Edits to a helical minibinder against an MBG domain

The surface covered by the binder lay mostly along the beta strands of an MBG domain-containing protein from Gammaproteobacteria. It combined a small nonpolar patch of leucine, isoleucine and alanine with exposed backbone groups, several amide side chains and scattered aspartates. The binder, 75 residues long, laid two helices against it.

Target sequence: TAGAVLNGGGLVRVSGENVGNYAIQQGGLGLVSGNYDLAYQGNNLTITKALLNVIANAKTKVYGDADPSLTYQVSGLKNGDSAGSILTGGLNRDAGENVGVYGINQGGLVLTSGNYDLAYQGNDLTITKALLNVFADAK

Starting binder sequence: SLSPLQKARIANRIANTRKSIANSQSIMKELEDRKAAAGDGGDPEAKEFDALPYRQLQTMLQGNQSRLRKALALQ

Computed backbone of the complex, before any changes:
């Protein structure tokens, strides 16, 4: 069997954790028997991009109020990465202050890492009517 | 009837949502191509295709398609 003639030495790969192709090299693998010749056929390890999902949170405000902070949920982080380490910039929203529905857009939010693809799902900022109190004078 | 500003806002929402849909479809195609390549003469000890990212993209695509449908209905 192969175990009877191989030394138990391990294959090694060119180091790296970023997206790319890495050769798998013979390393310490060798023969303990003089009756065989070893032919090594190498291959590659391929590291491909992970998917980062970004979903904007819905927001509301009353007409005349300051905008709330635009926030989002993130999933798909790998290798102990944090959102702060692989994203920069922020969301924005469609312009306008009248009552209505305004899209929350990816805006300037971008990846700083080549190890991810980013998929974005927007949400809305809803501006609702303000209350106006009107009182009639009594006589 | 919609004001010029309301029409522009809806058009921006449509355009941005379409960009998100196209981006998700592009990533899904890349994952489909990886799955096909892994099934053809690949290393028998290779890790099985992870379908979780693909399912997550399908869900996000459905959400964006719903957002697009709603925006188109406002035109």
């Amino acid at each position: 069997t192969a175990g009877a003639v191989l030394n138990g030495g391990g294959l090694v790969r060119v180091s790296g954790e970023n997206v790319g192709n890495y050769a798998i090299q013979q390393g310490g693998l060798g023969l303990v028997s003089g009756n065989y010749d070893l032919a090594y056929q190498g291959n590659n390890l391929t590291i491909t991009k992970a998917l980062l999902n970004v979903i904007a949170n819905a927001k509301t405000k009353v007409y005349g109020d300051a905008d709330p902070s635009l926030t989002y949920q993130v999933s798909g982080l790998k290798n102990g990465d944090s959102a702060g380490s692989i994203l920069t910039g922020g969301l924005n929203r469609d312009a306008g202050e009248n009552v209505g529905v305004y899209g929350i857009n990816q805006g300037g939010l971008v990846l700083t890492s080549g190890n991810y693809d980013l998929a974005y799902q927007g949400n809305d900022l809803t501006i609702t009517k303000a209350l106006l109190n009107v009182f009639a004078d009594a006589k | 009837s919609l004001s010029p500003l309301q029409k522009a806002r809806i058009a921006n929402r449509i355009a941005n949502t379409r960009k998100s849909i196209a981006n998700s479809q592009s990533i899904m195609k890349e994952l489909e191509d990886r799955k096909a390549a892994a099934g053809d003469g690949g290393d028998p000890e290779a890790k099985e295709f992870d379908a979780l990212p693909y399912r997550q993209l399908q869900t996000m695509l459905q959400g964006n398609q719903s957002r697009l449908r709603k925006a188109l209905a406002l035109q």

All structures were computed, and every statement about binding is a prediction drawn from a modelled interface, with nothing measured. Each mutant was made from the best design up to that point, called the reference, and compared with it. Edited positions always belong to the binder, and target residues are identified as such.

The first mutant combined Asn12 to Tyr with Gln56 to Tyr, and predicted affinity decreased. Asn12 had only grazed target Asp94, while Gln56 had made a hydrogen bond to target Asn53. The mutant could not be placed reliably on the target, so the tyrosine contacts were unknown. Two aromatic rings may have been hard to fit where smaller amides had sat.

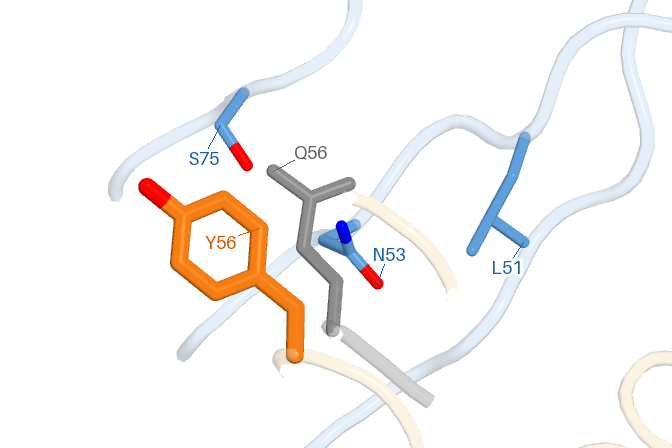
Gln56 to Tyr near target Leu51, Asn53 and Ser75, with the old side chain in gray, the new one in orange and target residues in blue. Here and below, any dashes link polar atoms that lie close in one sampled model; some don't hold up in repeat predictions, and the text doesn't count them.

Pro53 to Lys, in the second helix, gave a far better predicted binder and became the reference. Proline had simply rested against target Leu51. Lysine kept that contact and added a hydrogen bond to the backbone of target Lys49 and a salt bridge to target Asp117. Its long hydrocarbon stem and charged tip probably suited a spot where a leucine lies near an acid. Binder Phe49 also settled against target Lys49 and Ala50. These gains apparently outweighed the loss of packing between binder Ile27 and target Leu51, and of the hydrogen bonds from binder Arg34 to target Thr48 and binder Gln56 to target Asn53.

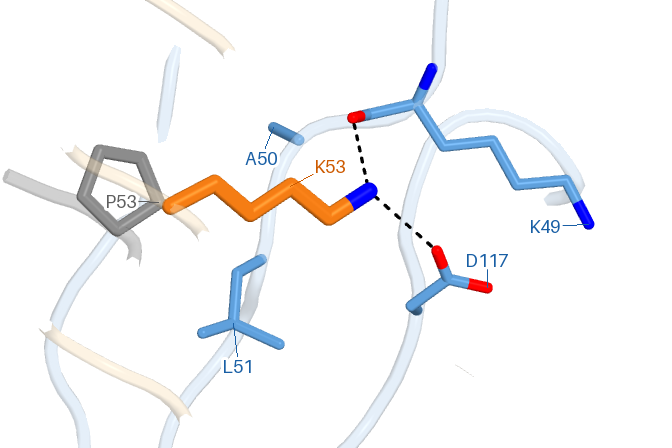
Pro53 to Lys, shown with target Lys49, Ala50, Leu51 and Asp117.

With Met60 to Tyr, predicted affinity was much lower. Methionine had occupied the middle of the interface, touching target Asn53, Ile55, Ala119, Tyr120 and Gln121. Tyrosine no longer reached target Ala119 or Tyr120, though it kept the rest. A flexible chain could probably follow the surface across neighbouring strands in a way that a rigid, flat ring could not.

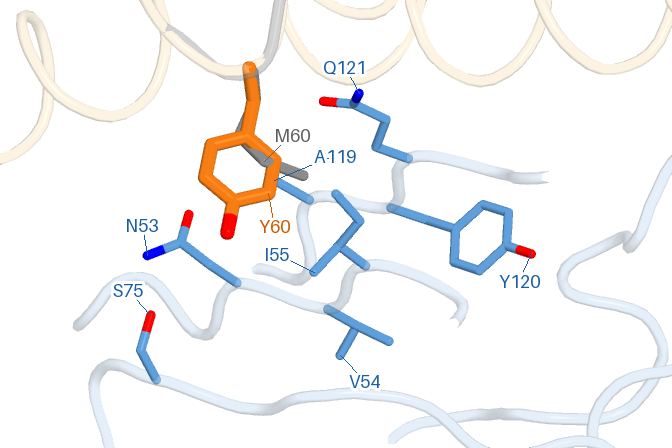
Met60 to Tyr among target Asn53, Ile55, Ala119, Tyr120 and Gln121.

Arg34 to Ser together with Arg67 to Gln greatly reduced predicted binding. Arg34 had leaned on target Thr48, and Arg67 had run along target Gly122 and Asn123 to form a salt bridge with target Asp124. No dependable model of the complex emerged. Both replacements were shorter and neutral, so lost reach and charge were plausible causes, but the cost could not be divided between them.

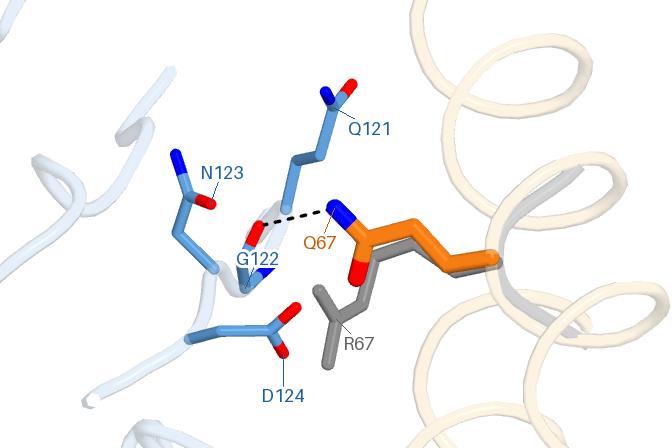
Arg67 to Gln beside target Gln121, Gly122, Asn123 and Asp124.

Pairing Asn16 to Ser with Met60 to Leu had a strongly negative predicted effect. Asn16 had been hydrogen bonded to target Asn105, and Met60 had supplied the broad central packing. The mutant's position on the target was uncertain. Serine may have been too short for the hydrogen bond, or branched leucine a poor match for the space that methionine filled.

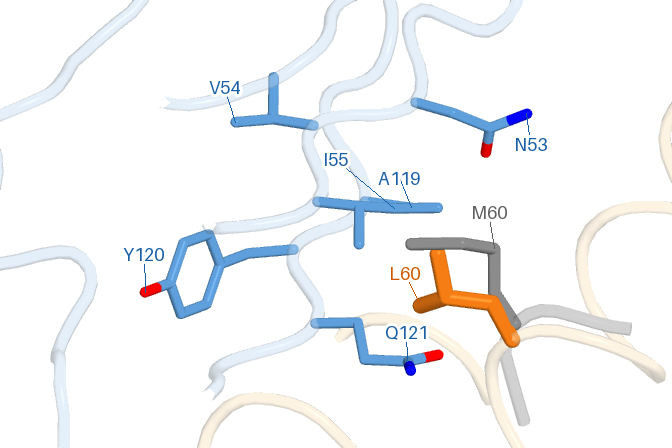
Met60 to Leu, with target Asn53, Ile55 and Ala119 through Gln121.

The mutant carrying Leu57 to Ile and Arg67 to Val was a far poorer predicted binder. Leu57 had lain against target Leu51, but the new contacts could not be read with any confidence. Valine could not replace the salt bridge from Arg67 to target Asp124. Both new side chains also branch close to the backbone, which generally suits a helix less well and may have added to the cost.

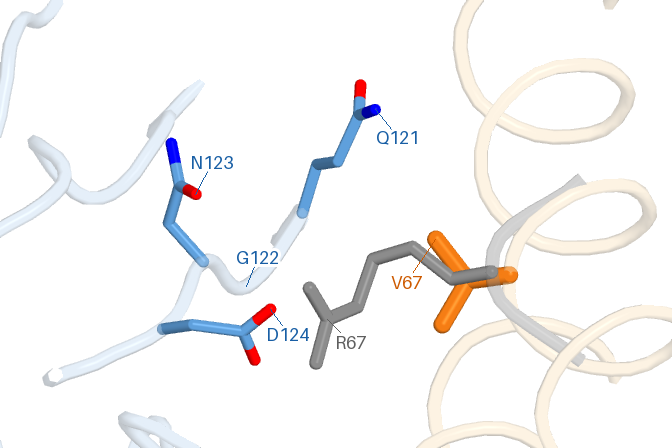
Arg67 to Val next to the target stretch from Gln121 to Asp124.

Arg34 to Gln, made alone, lowered predicted affinity. Glutamine gave up the arginine's contact with target Thr48 and found no lasting substitute, and binder Phe49 came away from target Lys49 and Ala50. This suggested that Arg34 helped to seat that end of the binder, despite its modest direct contact.

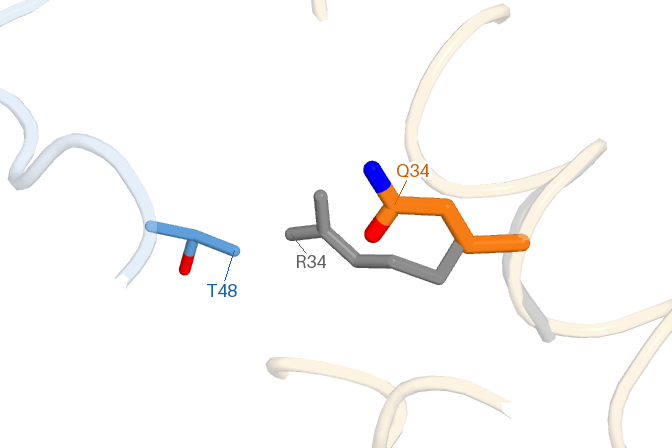
Arg34 to Gln, drawn with target Thr48.

Arg13 to Lys and Asn16 to Gln, both in the first helix, improved predicted binding, and the pair was carried into the reference. Arg13 had made a hydrogen bond to the backbone of target Val101, whereas Lys13 formed a salt bridge with target Asp124. At position 16, a hydrogen bond to target Asn105 gave way to packing against the same residue. The new charge pair was a plausible source of the gain, although neither edit was tested alone.

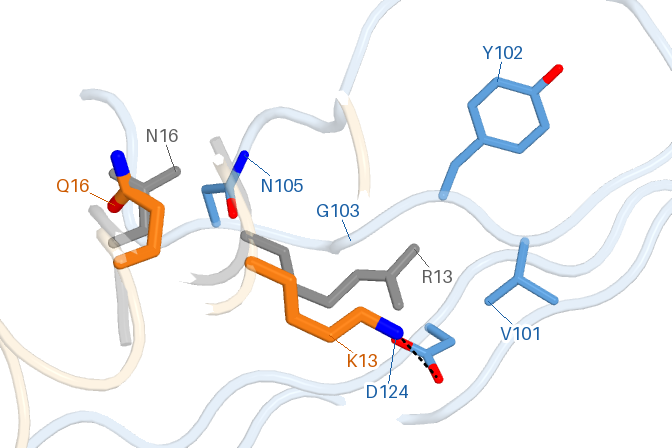
Arg13 to Lys and Asn16 to Gln near target Val101, Gly103, Asn105 and Asp124.

After Lys13 to Asp and Arg67 to His, predicted affinity decreased sharply. Both original residues had formed salt bridges with target Asp124. The modelling did not settle on a bound arrangement, but the chemistry offered a likely reason: one positive partner of that aspartate had become negative, and the other shorter and mostly neutral.

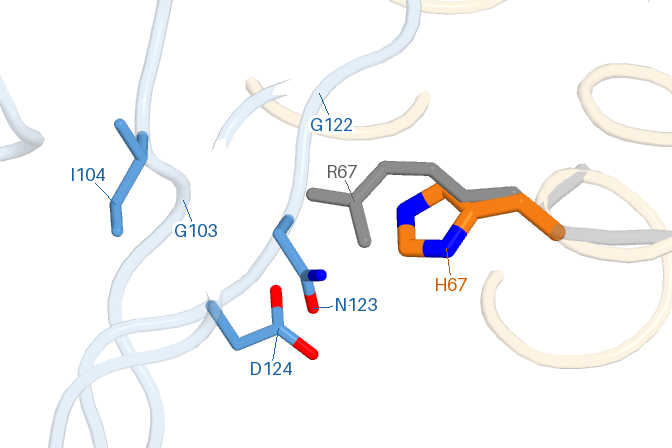
Arg67 to His, with target Gly103, Ile104, Gly122, Asn123 and Asp124.

Leu57 to Ser left predicted binding essentially unchanged, and the reference kept its leucine. Serine only brushed target Leu51, where leucine had packed, and binder Gln16 lost its contact with target Asn105. The contacts did not explain why these losses cost so little. Perhaps binder Lys53 already covered target Leu51 well enough.

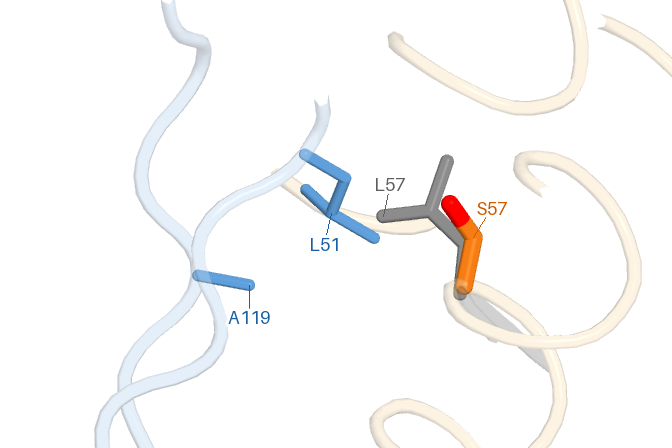
Leu57 to Ser beside target Leu51 and Ala119.

Arg9 to Gln with Arg34 to Phe produced a much poorer predicted binder. Arg9 had lain against target Asp94 and Tyr102 and donated a hydrogen bond to the backbone of target Val101. Of these, glutamine kept only the tyrosine contact, and it bonded to the backbone of target Ala95 instead. Phe34 had no consistent partner on the target. Weaker contact at both ends of the first helix may have accounted for the drop.

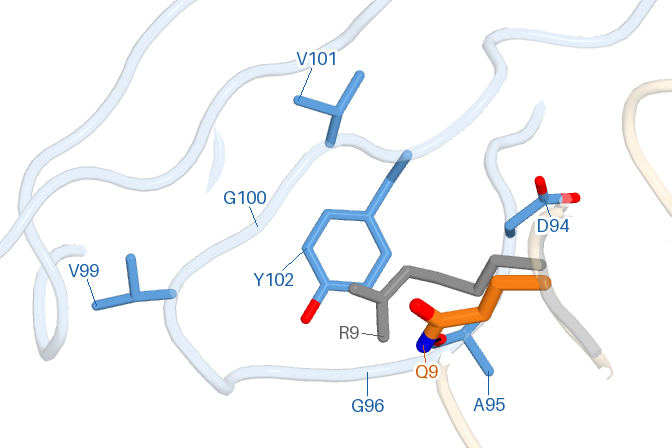
Arg9 to Gln among target Asp94, Ala95, Val101 and Tyr102.

For Lys13 to Val plus Gln56 to Asn, the predicted effect was negative. Valine lost the salt bridge to target Asp124 and merely skimmed target Asp94 and Gly103. Position 56 stayed in marginal contact with target Leu51 and Asn53, and binder Asn12 gained packing against target Asp94. The missing salt bridge seemed the likelier cause, though the paired edits left that open.

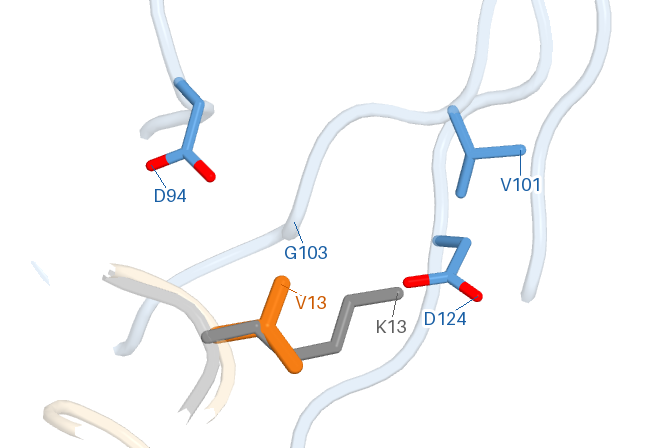
Lys13 to Val, shown with target Asp94, Val101, Gly103 and Asp124.

Phe49 to Leu and Lys53 to Arg together reduced predicted binding by a large margin. Leucine did not hold the ring's contacts with target Lys49 and Ala50. Arginine kept the hydrogen bond to the backbone of target Lys49 but lost both the packing against target Leu51 and the salt bridge to target Asp117. Each edit preserved the general character of its side chain, so shape appeared to matter at one or both positions.

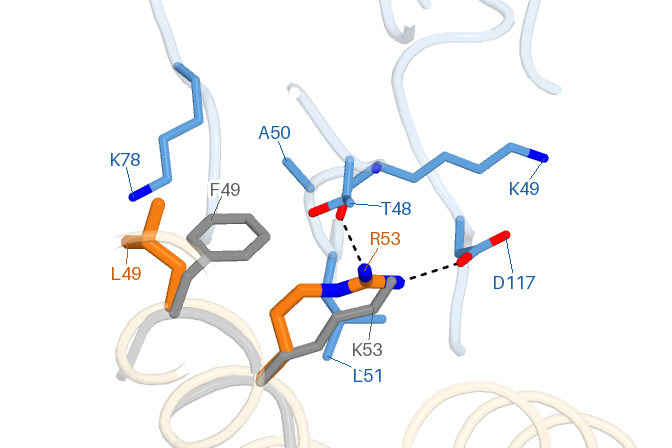
Lys53 to Arg and Phe49 to Leu near target Lys49, Ala50, Leu51 and Asp117.

When Arg34 to Ser was combined with Arg67 to Asn, predicted affinity was far lower. Ser34 lost touch with target Thr48. Asn67 made a hydrogen bond to the backbone of target Gly122, but the arginine's bond to the backbone of target Asn123 and its salt bridge to target Asp124 were gone. Binder Lys13 gained a contact with target Gly103, while binder Phe49 lost its packing, as it had with Gln34. Short polar residues seemed unable to stand in for this pair of arginines.

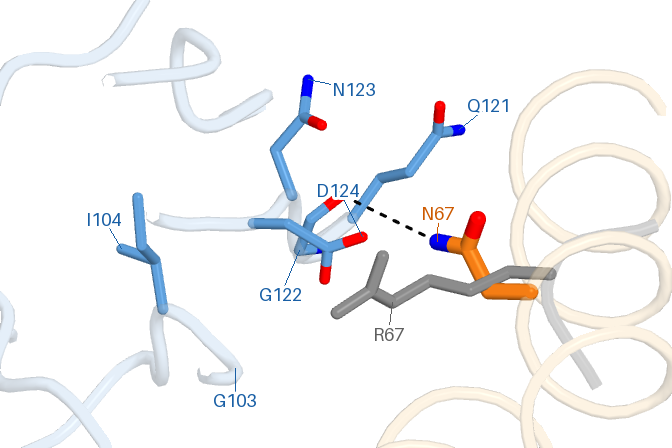
Arg67 to Asn beside target Gly103, Ile104 and Gln121 through Asp124.

Gln16 to Leu with Leu57 to Met brought a large decrease in predicted affinity. Leu16 still lay against target Asn105, and Met57 kept target Leu51 while extending to target Ala119, so the contacts gave no clear explanation. One possibility was that leucine covered the polar amide of target Asn105 without being able to offer it a hydrogen bond.

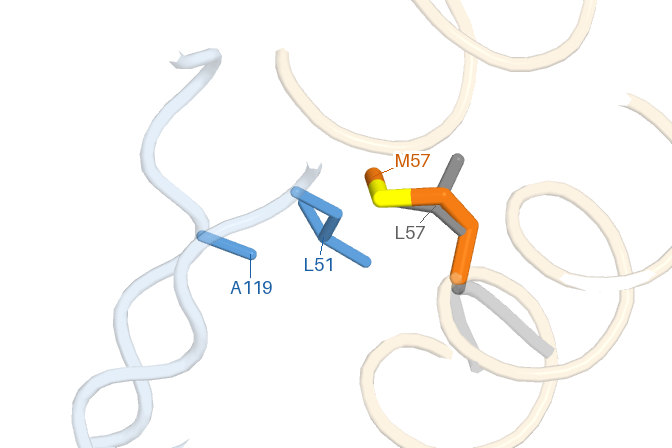
Leu57 to Met, drawn with target Leu51 and Ala119.

Asp50 to Tyr made a poorer predicted binder. Aspartate had scarcely reached target Thr48, whereas tyrosine packed against it, and binder Lys53 added packing against target Asp117. The extra contact did not account for the result. An aromatic ring at the rim may have covered too little surface to repay the loss of a well-hydrated aspartate.

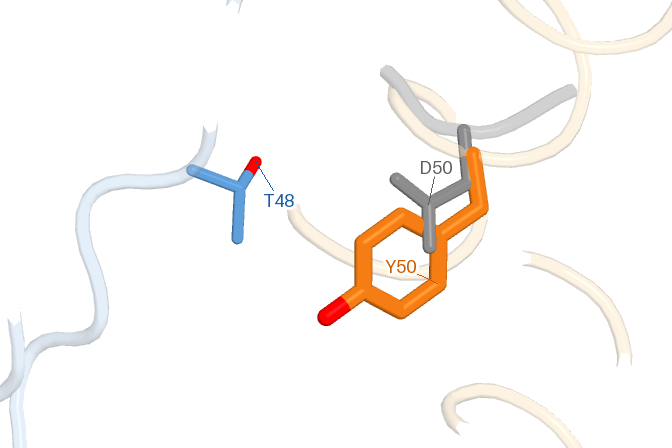
Asp50 to Tyr next to target Thr48.

With Leu5 to Glu and Ser24 to Ile, predicted affinity increased, and this mutant became the reference. Leu5 had had no stable partner, but Glu5 formed a hydrogen bond with target Asn98. Ile24 packed against target Ala119, which serine had hardly touched, and binder Arg9 gained a hydrogen bond to target Tyr102. Each edit matched its surroundings, a carboxylate facing an amide and a hydrocarbon facing a methyl group, so either or both could have helped.

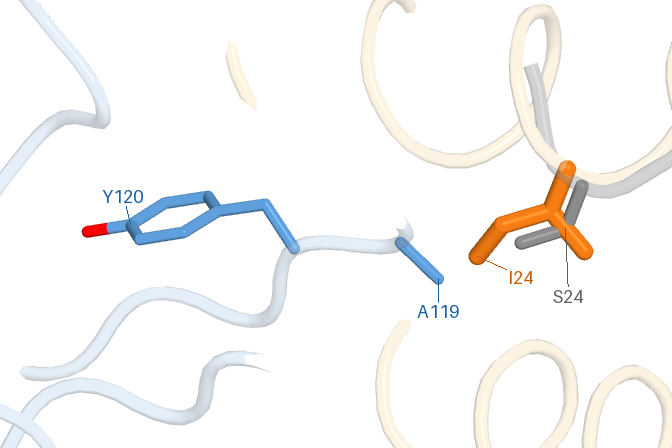
Ser24 to Ile beside target Ala119 and Tyr120.

Phe49 to His with Asn64 to His had a large negative predicted effect. His49 lost the packing against target Lys49 and Ala50. His64 retained the asparagine's hydrogen bond to the backbone of target Tyr120 and its contact with target Gln121. Elsewhere, binder Asp43 and Ala46 picked up target Thr46, binder Met60 traded target Ile55 and Ala119 for target Leu51, and binder Ile24 left target Ala119. The pattern suggested that the binder had shifted at the expense of its central packing, though neither edit could be singled out.

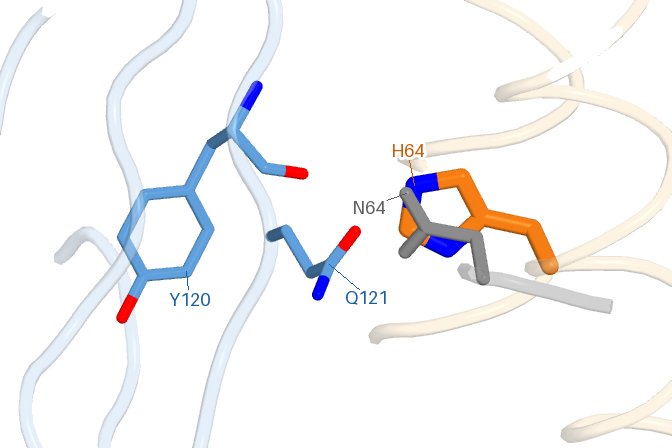
Asn64 to His, shown with target Tyr120 and Gln121.

The best design overall carried Leu5 to Glu, Arg13 to Lys, Asn16 to Gln, Ser24 to Ile and Pro53 to Lys. Its predicted affinity was far higher than that of the start, and its interface was modelled with confidence.

Final binder sequence: SLSPEQKARIANKIAQTRKSIANIQSIMKELEDRKAAAGDGGDPEAKEFDALKYRQLQTMLQGNQSRLRKALALQ

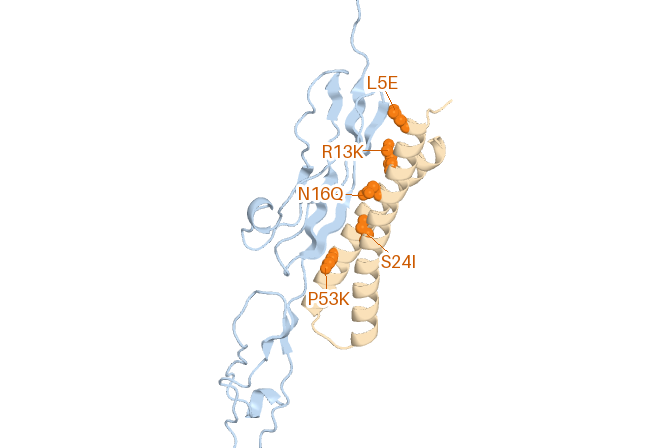
The whole final complex, with the target in pale blue, the binder in pale orange and the side chains that differ from the start as orange spheres.

Taken together, the predictions favored a closely fitted nonpolar centre flanked by long, positively charged side chains near the target's aspartates. Single edits gave the clearest support to lysine at binder position 53, joining target Lys49, Leu51 and Asp117, to flexible methionine at 60 across the central strands, and to arginine at 34 against target Thr48. Paired edits pointed less directly to binder Lys13 and Arg67 around target Asp124, binder Arg9 against target Asp94 and Tyr102, and binder Phe49 over target Lys49 and Ala50. The favored design also set binder Ile24 against target Ala119, and polar binder Glu5 and Gln16 against target Asn98 and Asn105, while binder Asn23 and Asn64 made hydrogen bonds to the target's backbone. Binder position 57 tolerated a small serine.

The predictions disfavored tyrosine at binder position 50 or 60, and every mutant that removed or reversed a positive charge beside target Asp124. They also argued against assuming that a similar side chain is a safe substitute, or that added contact is a gain in itself: on this surface, reach, shape and charge appeared to count together.